# Mutating a minibinder against ribosome maturation factor RimM

## The starting design

The starting design was an 83-residue minibinder modelled against ribosome maturation factor RimM from Spirochaetota. All structures and outcomes here came from computation, not from laboratory measurement.

Target sequence: MNYIKIGFIKKPHGIKGELKVLPLSDGFERFKKLKKILIEKNGEYVSISIESVKCMNDEVVMKFQGVSDRDCADTYRDYYIYVEREEAAELDEWEFYTQDLIDLPVYYQEQLIGTVVDVQNFGANDNIEIKMNDGKTVYYPFHRDFLEKVDVNNKIIQISQYDGFFD

Starting binder: MSKRQKEFMELLEKDPEKAIEQYKEIQRQYFSFRFGVKPESLEVEAKKEIDDGLPKIHLTVTVGGKEYVYDSYLGEKDKIQIQ

Predicted starting complex, target first:
């Protein structure tokens, strides 16, 4: 079962069991439509129904069903929130799940140069790590100026820049 | 979470100075290409911060007297969009 990480539980909000959540994937509109989420505990994913979601100063505040006070809410601190992939929103143009980019072949001018072994998404500066045939790895910007095509269904990444990255 | 990102998070806990230096080098190469400048012309500073239990890195990149500031959470996204 593929799970998508969508948020991080920061701390209790108020005294009635609400929780402040940092979105990691989508904004408030996606969270507002969720009916359930999963939390990973000890290698198992536990489903939790959502009672309500609201936005406060660019933060998401969630209420989980059955969580009615601050002490109970505090037991959820520092957990990540997941959804099943089937319940995730459809991708927009030029949106990708990072897990779908792993192992994709990378081409420059129709020549195979390597494969993606990692995706590094540290905020505004996304890179793919490309492993070449000689075992060397190269970080490459995941940015429109540097990518001609990313096609997960046909398993093709075409890059626009070679000099300075692979030479 | 990918293997390399898990390894980075572990390094950040065990040896923060080494982790930060590796992070800065990655960012230096990225911004060298994005801004079209030599890596040595960039001033890159980074520090680990904790935001309500979630580690983040505060990154400052200076080029040509202009300063660019980025905050990056280390929990990484499962979905990315090409800008």
């Amino acid at each position: 079962m593929n799970y998508i990480k969508i948020g991080f539980i920061k701390k209790p909000h108020g005294i009635k069991g609400e929780l402040k959540v940092l979105p990691l994937s989508d904004g408030f509109e996606r969270f507002k439509k969720l009916k359930k989420i999963l939390i990973e505990k000890n290698g198992e994913y536990v489903s939790i129904s959502i009672e309500s979601v609201k936005c406060m100063n660019d933060e998401v505040v969630m209420k989980f069903q059955g969580v009615s006070d601050r002490d109970c809410a505090d037991t959820y601190r520092d957990y990540y929130i997941y959804v099943e992939r089937e319940e995730a929103a459809e991708l927009d143009e030029w949106e990708f799940y990072t897990q779908d980019l792993i192992d994709l072949p990378v081409y420059y001018q129709e020549q195979l140069i390597g494969t993606v072994v990692d995706v590094q998404n540290f905020g505004a500066n996304d890179n793919i790590e490309i492993k070449m045939n000689d075992g060397k790895t190269v970080y490459y910007p995941f940015h429109r100026d540097f990518l001609e095509k990313v096609d997960v269904n046909n398993k093709i990444i075409q890059i626009s820049q070679y000099d300075g990255f692979f030479d | 979470m990918s293997k390399r990102q898990k390894e980075f998070m572990e390094l950040l806990e065990k040896d923060p100075e080494k982790a930060i230096e590796q992070y800065k080098e990655i960012q230096r190469q990225y911004f060298s290409f994005r801004f079209g400048v030599k890596p040595e012309s960039l001033e890159v500073e980074a520090k680990k911060e904790i935001d309500d239990g979630l580690p983040k890195i505060h990154l400052t990149v200076t080029v040509g007297g202009k300063e660019y500031v980025y905050d990056s959470y280390l929990g990484e996204k499962d979905k990315i969009q090409i800008q």

The binder's two helices lay along the target, with binder Arg4 pairing with target Glu129 and binder Phe33 resting on target Gly164 and Phe165. Binder Asp51 and Asp52 formed salt bridges to target lysines. Near its C terminus, the binder made backbone hydrogen bonds to target Trp94, Phe96 and Thr98.

Each variant was made from, and compared with, the best design so far, called the baseline.

## K77R/I82M

Binder loop residue Lys77 had hydrogen-bonded through its backbone to target Asn121. Ile82, in the binder's tail, had sat in a pocket formed by target Trp94, Phe96, Phe142, His143, Arg144 and Leu147. Following K77R/I82M, the complex was predicted to be far more stable, and both mutations were kept.

Binder Arg77 hydrogen-bonded to target Leu24 and Thr98, while binder Met82 retained the pocket contacts and added target Val150. Flexible methionine may have reached deeper than branched isoleucine, although either mutation could have supplied the gain.

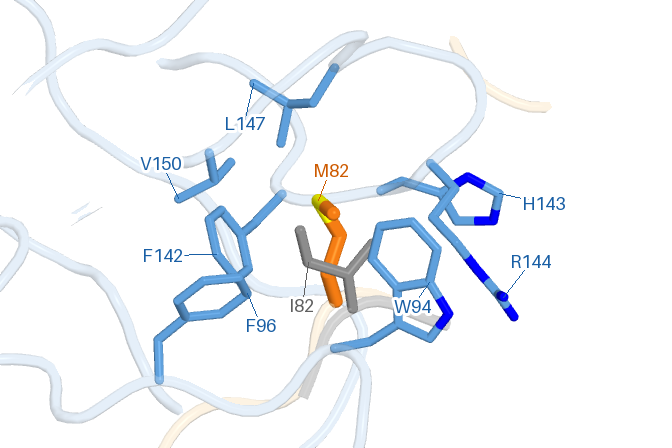
I82M among target Trp94, Phe96, Phe142 and Val150, with the old side chain gray, the new one orange and target residues blue. Here and below, any dashes link polar atoms that lie close in one sampled model; the discussion ignores those that don't recur across predictions.

## Q5Y

In this baseline, Gln5 of the binder's first helix only grazed target Phe122. Q5Y was predicted to make a tighter binder and was carried forward.

The tyrosine lay against target Phe122 and hydrogen-bonded to target Tyr80. Its ring probably offered the phenylalanine a better packing surface than an amide had.

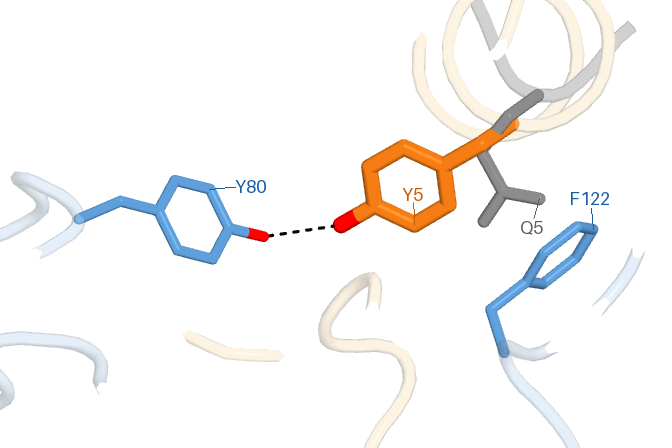
Q5Y beside target Tyr80 and Phe122.

## K66E/D78M

Binder Lys66, in the third strand, had no lasting target contact. Binder loop residue Asp78 had a salt bridge to target Lys5 and hydrogen bonds to the backbones of target Lys5 and Thr98. K66E/D78M rendered the design far less potent in predicted binding and was dropped.

The pose shifted, with binder Met78 settling among target Thr98, Leu101, Val119 and Phe142, and binder Tyr5 losing both partners. Methionine may have favored a competing hydrophobic site, but the charge reversal could also have mattered, even without steady contact.

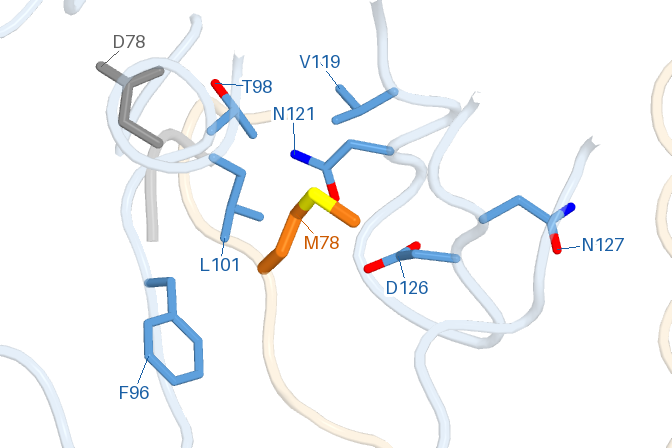
D78M near target Phe96, Thr98, Leu101 and Val119, with the old binder laid onto the new pose.

## Q29V/F33D

In the binder's second helix, Gln29 had no consistent partner, whereas Phe33 touched target Phe146, Gly164 and Phe165. The computed effect of Q29V/F33D was to weaken binding greatly, so the baseline stood.

No reliable arrangement of the complex emerged. Replacing an aromatic ring with a carboxylate at a nonpolar patch was the likelier cause, though neither mutation was tested alone.

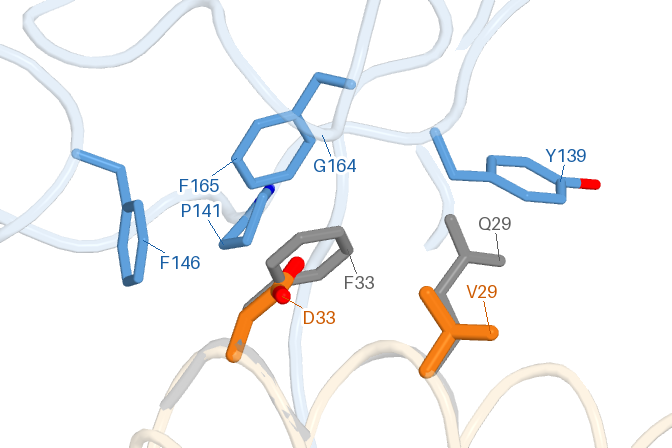
Q29V/F33D laid onto the earlier pose, near target Tyr139, Pro141, Phe146 and Phe165.

## Q27T/D78W

Binder Gln27, in the second helix, had hydrogen-bonded to target Asn125, and binder Asp78 had engaged target Lys5 and Thr98. The Q27T/D78W variant reduced predicted binding and was set aside.

Threonine preserved the bond to target Asn125. Tryptophan kept the backbone pairing with target Thr98 and touched target Ile4, but gave up target Lys5. That loss, the ring's bulk or the shorter threonine could have been responsible.

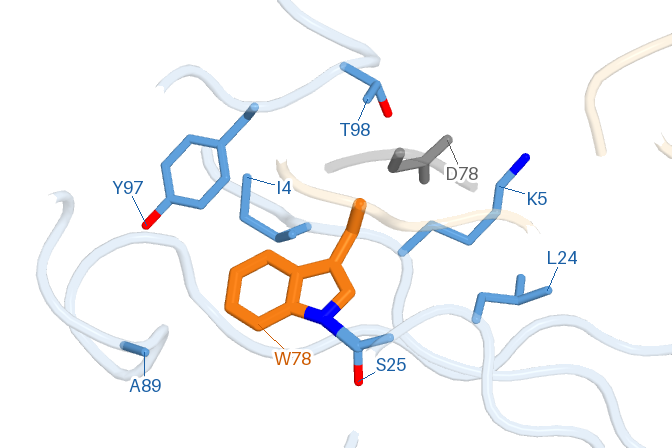
D78W near target Ile4, Lys5, Tyr97 and Thr98.

## G75L/K79I

Binder loop residue Gly75 had only brushed the target. Lys79, in the binder's fourth strand, had formed salt bridges with target Asp26 and Glu95 and lain against target Leu91 and Tyr97. With G75L/K79I, modelled binding improved, and this became the baseline.

Leucine covered target Phe8, Leu24 and Tyr80. Isoleucine gave up the salt bridges but retained the packing and added target Ile4 and Ser25. Extra nonpolar burial at one or both sites apparently outweighed the lost charge pairs.

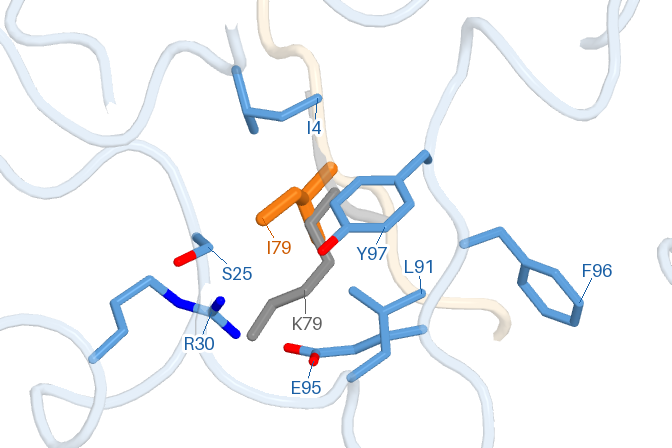
K79I among target Ile4, Ser25, Leu91, Glu95 and Tyr97.

## D78S/M82E

Binder Asp78 now touched target Ile4 as well as Lys5 and Thr98, while binder Met82 filled the tail pocket. Following D78S/M82E, the complex was computed to be less stable, and neither mutation was kept.

Serine made hydrogen bonds to the target backbone but no salt bridge. Glutamate lost contact with target His143, Arg144 and Val150. Burying a charge among aromatic residues was plausibly costly, although serine's share remained unknown.

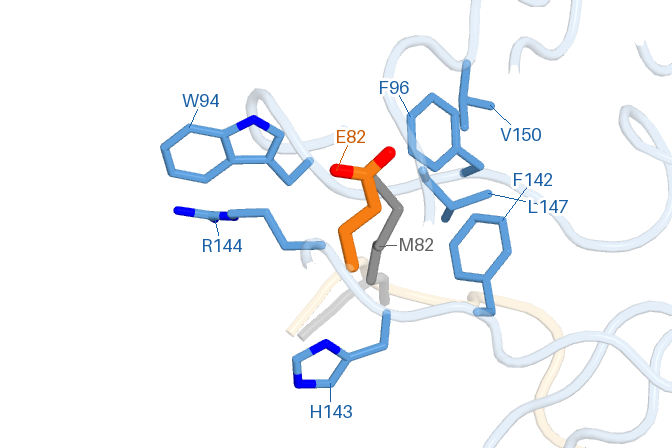
M82E with target Trp94, Phe96, Phe142 and Leu147.

## Y5A/M82L

Binder Tyr5 had rested on target Phe122, and binder Met82 had reached target Leu147 and Val150. Y5A/M82L was predicted to give a looser binder and was discarded.

Alanine still touched target Phe122, while leucine stayed in the pocket but fell short of target Leu147 and Val150. Reduced packing at either site could have explained the decline.

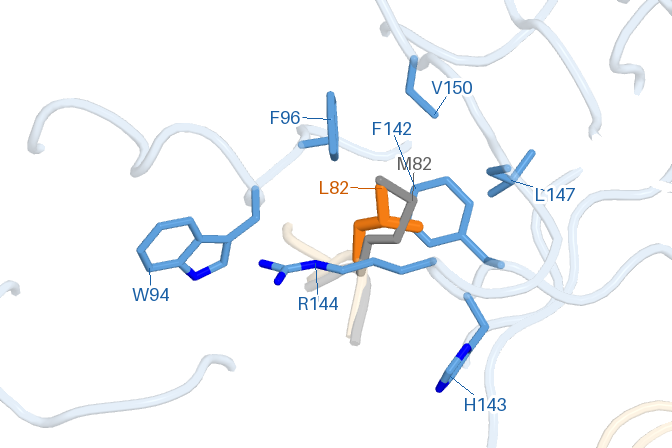
M82L with target Trp94, Phe96, Leu147 and Val150.

## I80D

Ile80, in the binder's fourth strand, had paired its backbone with target Phe96 and nestled among target Thr98, Asn121, Asp126 and Phe142. I80D was expected to render the binder far less potent at binding, and isoleucine stayed.

The variant could not be placed on the target with confidence. Aspartate would have removed hydrophobic packing and put a partly buried negative charge beside target Asp126, probably a double penalty.

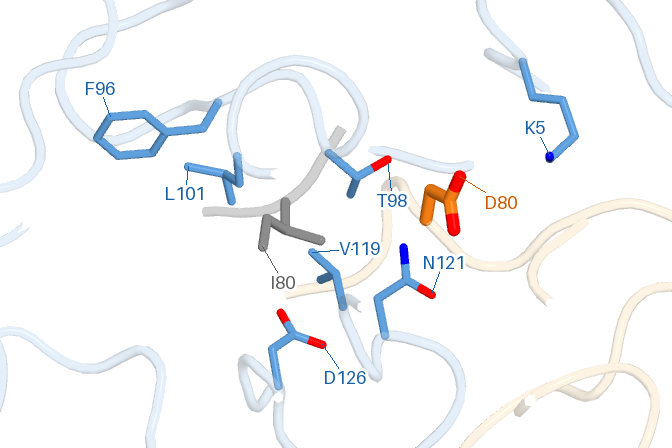
I80D laid onto the earlier pose, near target Phe96, Thr98, Asn121 and Asp126.

## D78M

Binder Asp78, partner of target Ile4, Lys5 and Thr98, was next mutated alone. D78M left predicted binding about as it was, and the baseline was retained.

Methionine lay against target Ile4 and Lys5 and kept the backbone pairing with target Thr98. The salt bridge thus seemed replaceable, perhaps by packing. The earlier K66E/D78M loss may have depended on K66E or on that older baseline.

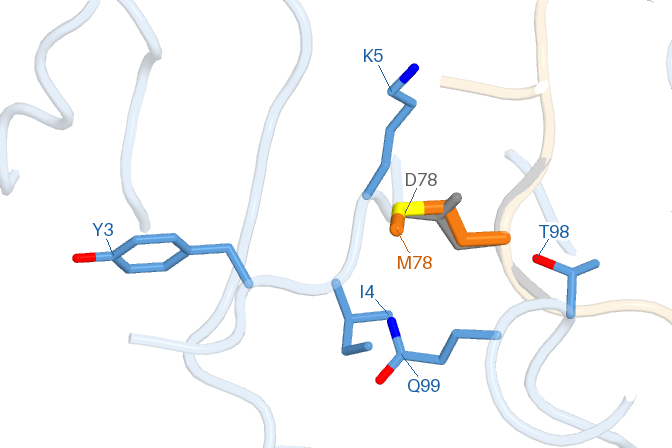
D78M beside target Ile4, Lys5 and Thr98.

## L74D/R77K

Binder loop residue Leu74 had only skimmed target Phe122. Binder Arg77 had contacted target Leu24 and Asn121 and formed a salt bridge with target Asp126. The L74D/R77K variant sharply reduced computed binding and was rejected.

Lysine kept the salt bridge but lost target Asn121, and aspartate made little contact. Arginine's broader head may have braced the loop better, or the new acid may have disturbed it; the paired mutations left this unresolved.

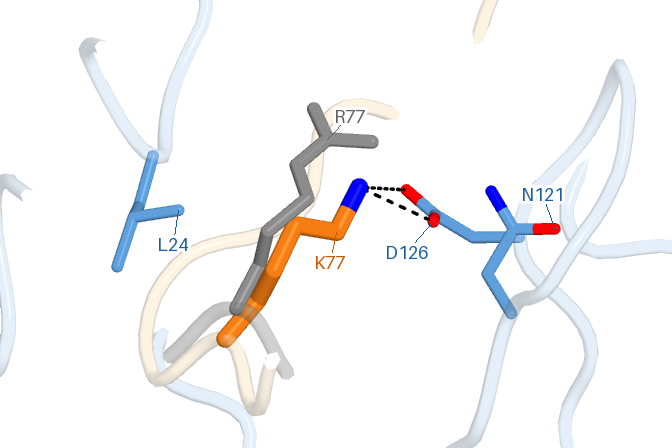
R77K with target Leu24, Asn121 and Asp126.

## K3R

Lys3, in the binder's first helix, had hydrogen-bonded through its backbone to target Asp118. With K3R, predicted binding persisted essentially unchanged, and lysine stayed.

Arginine made only glancing contact with target Asp118 and Glu129. Exchanging one positive side chain for another at the edge of the interface probably altered little.

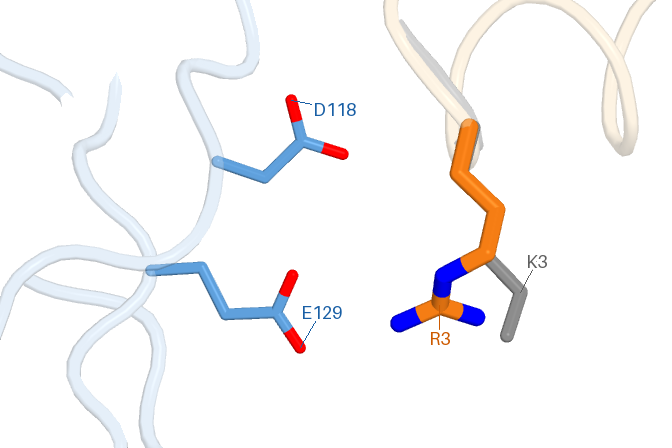
K3R near target Asp118 and Glu129.

## M82L/Q83S

Binder Met82 had occupied the tail pocket, and the binder's terminal Gln83 had touched target His143 and bonded through its backbone to target Arg144. Following M82L/Q83S, the modelled complex was about equally stable, so the baseline remained.

Leucine missed target Val150 but this time reached Leu147, and serine preserved the backbone pairing. Leucine therefore appeared tolerable, suggesting, without proving, that Y5A drove the loss in Y5A/M82L.

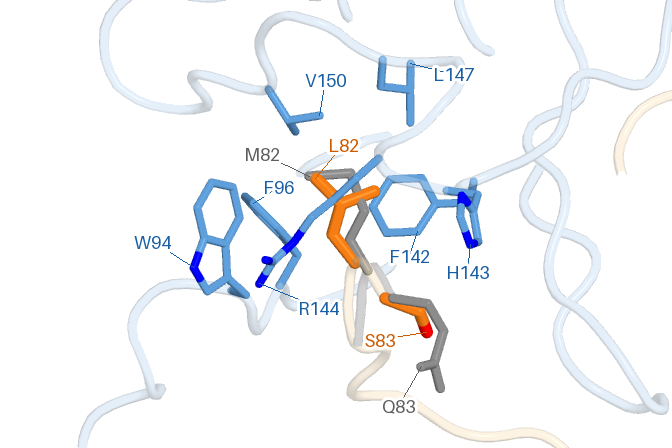
M82L/Q83S with target Phe142, His143, Arg144 and Leu147.

## L74Y

Binder Leu74 had made only marginal contact with target Phe122. L74Y was predicted to make a looser binder and was not adopted.

Tyrosine did settle against target Phe122, and no other contact changed. The contacts did not explain this decline.

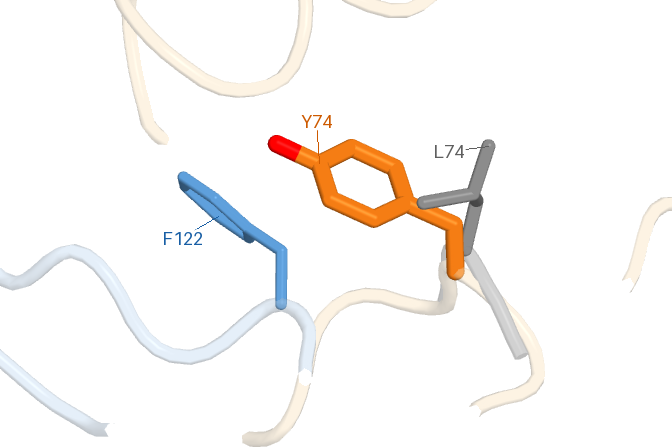
L74Y beside target Phe122.

## S2A/L75E

Binder Ser2, near the N terminus, had hydrogen-bonded to target Asp118, and binder Leu75 had covered target Phe8, Leu24 and Tyr80. S2A/L75E left the design about equally potent in predicted binding and was not carried forward.

Alanine lost the hydrogen bond, and two salt bridges to target Lys5 disappeared. Glutamate left target Phe8 but still lay against Leu24 and Tyr80, adding a hydrogen bond to that tyrosine that may have compensated.

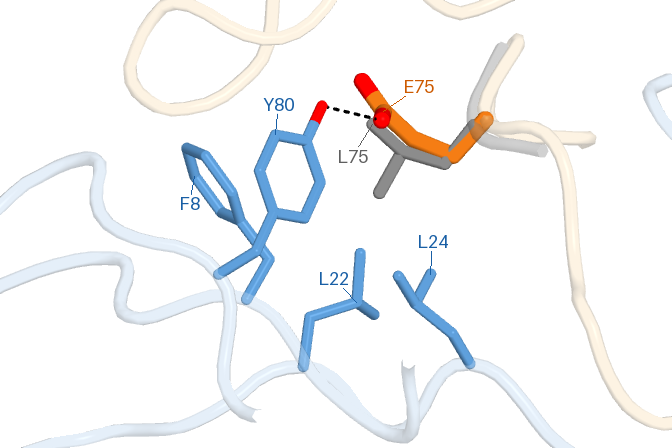
L75E with target Phe8, Leu22, Leu24 and Tyr80.

## D52K/I80F

Binder loop residue Asp52 had formed a salt bridge with target Lys11, and binder Ile80 had fitted among target Thr98, Asn121, Asp126 and Phe142. D52K/I80F greatly weakened predicted binding, and the baseline stood.

Lysine found no stable partner, and neighboring binder Asp51 lost its bridge to target Lys10. Phenylalanine added contacts with target Val119 and Gln120. Repulsion from the target's lysines, crowding by the ring, or both could have caused the drop.

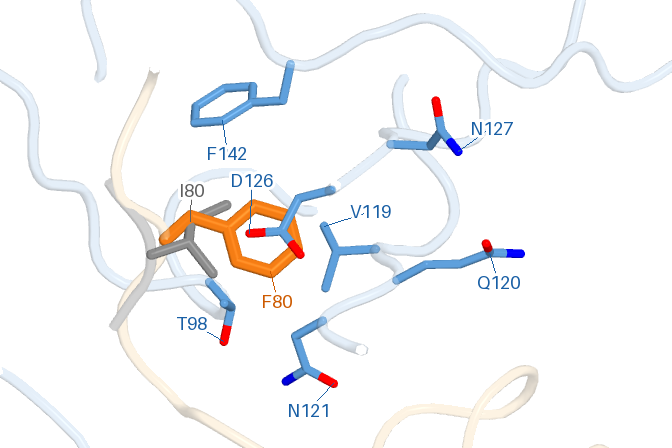
I80F among target Thr98, Val119, Asn121, Asp126 and Phe142.

## The final design

The best design carried Q5Y/G75L/K77R/K79I/I82M and was predicted to bind far better than the start, with a confidently modelled interface.

Final binder: MSKRYKEFMELLEKDPEKAIEQYKEIQRQYFSFRFGVKPESLEVEAKKEIDDGLPKIHLTVTVGGKEYVYDSYLLERDIIQMQ

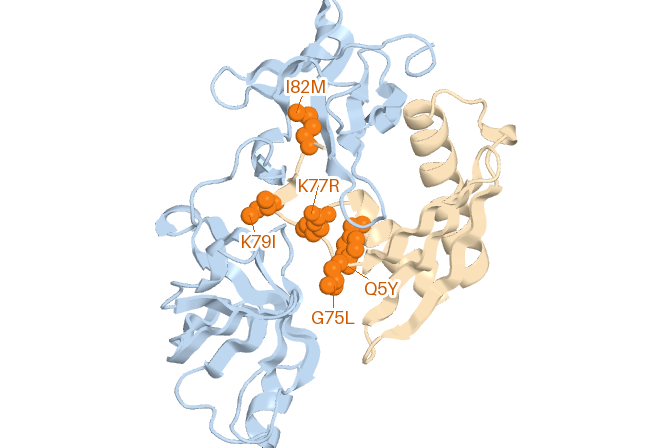
The final complex, with the target pale blue, the binder pale orange and the side chains changed from the start as orange spheres.

## What RimM wanted from a binder

The predictions favored a C-terminal segment whose backbone paired with target Trp94, Phe96 and Thr98, supported by nonpolar side chains. Isoleucine suited binder positions 79 and 80, with the clearest evidence at 80. Methionine, or probably leucine, suited the aromatic pocket around binder position 82.

Elsewhere on the binder, they favored tyrosine at 5 against target Phe122. Paired mutations also pointed, less certainly, to an aromatic ring at 33, arginine at 77 and an acid at 52 facing the target's lysines. Binder position 75 accepted leucine or glutamate, and 78 accepted aspartate or, in the final baseline, methionine.

The predictions disfavored aspartate at binder position 80 and tyrosine at 74, along with variants carrying an acid at 33, 74 or 82, serine or tryptophan at 78, or lysine at 52 together with phenylalanine at 80. Larger side chains and extra contacts did not by themselves ensure better predicted binding.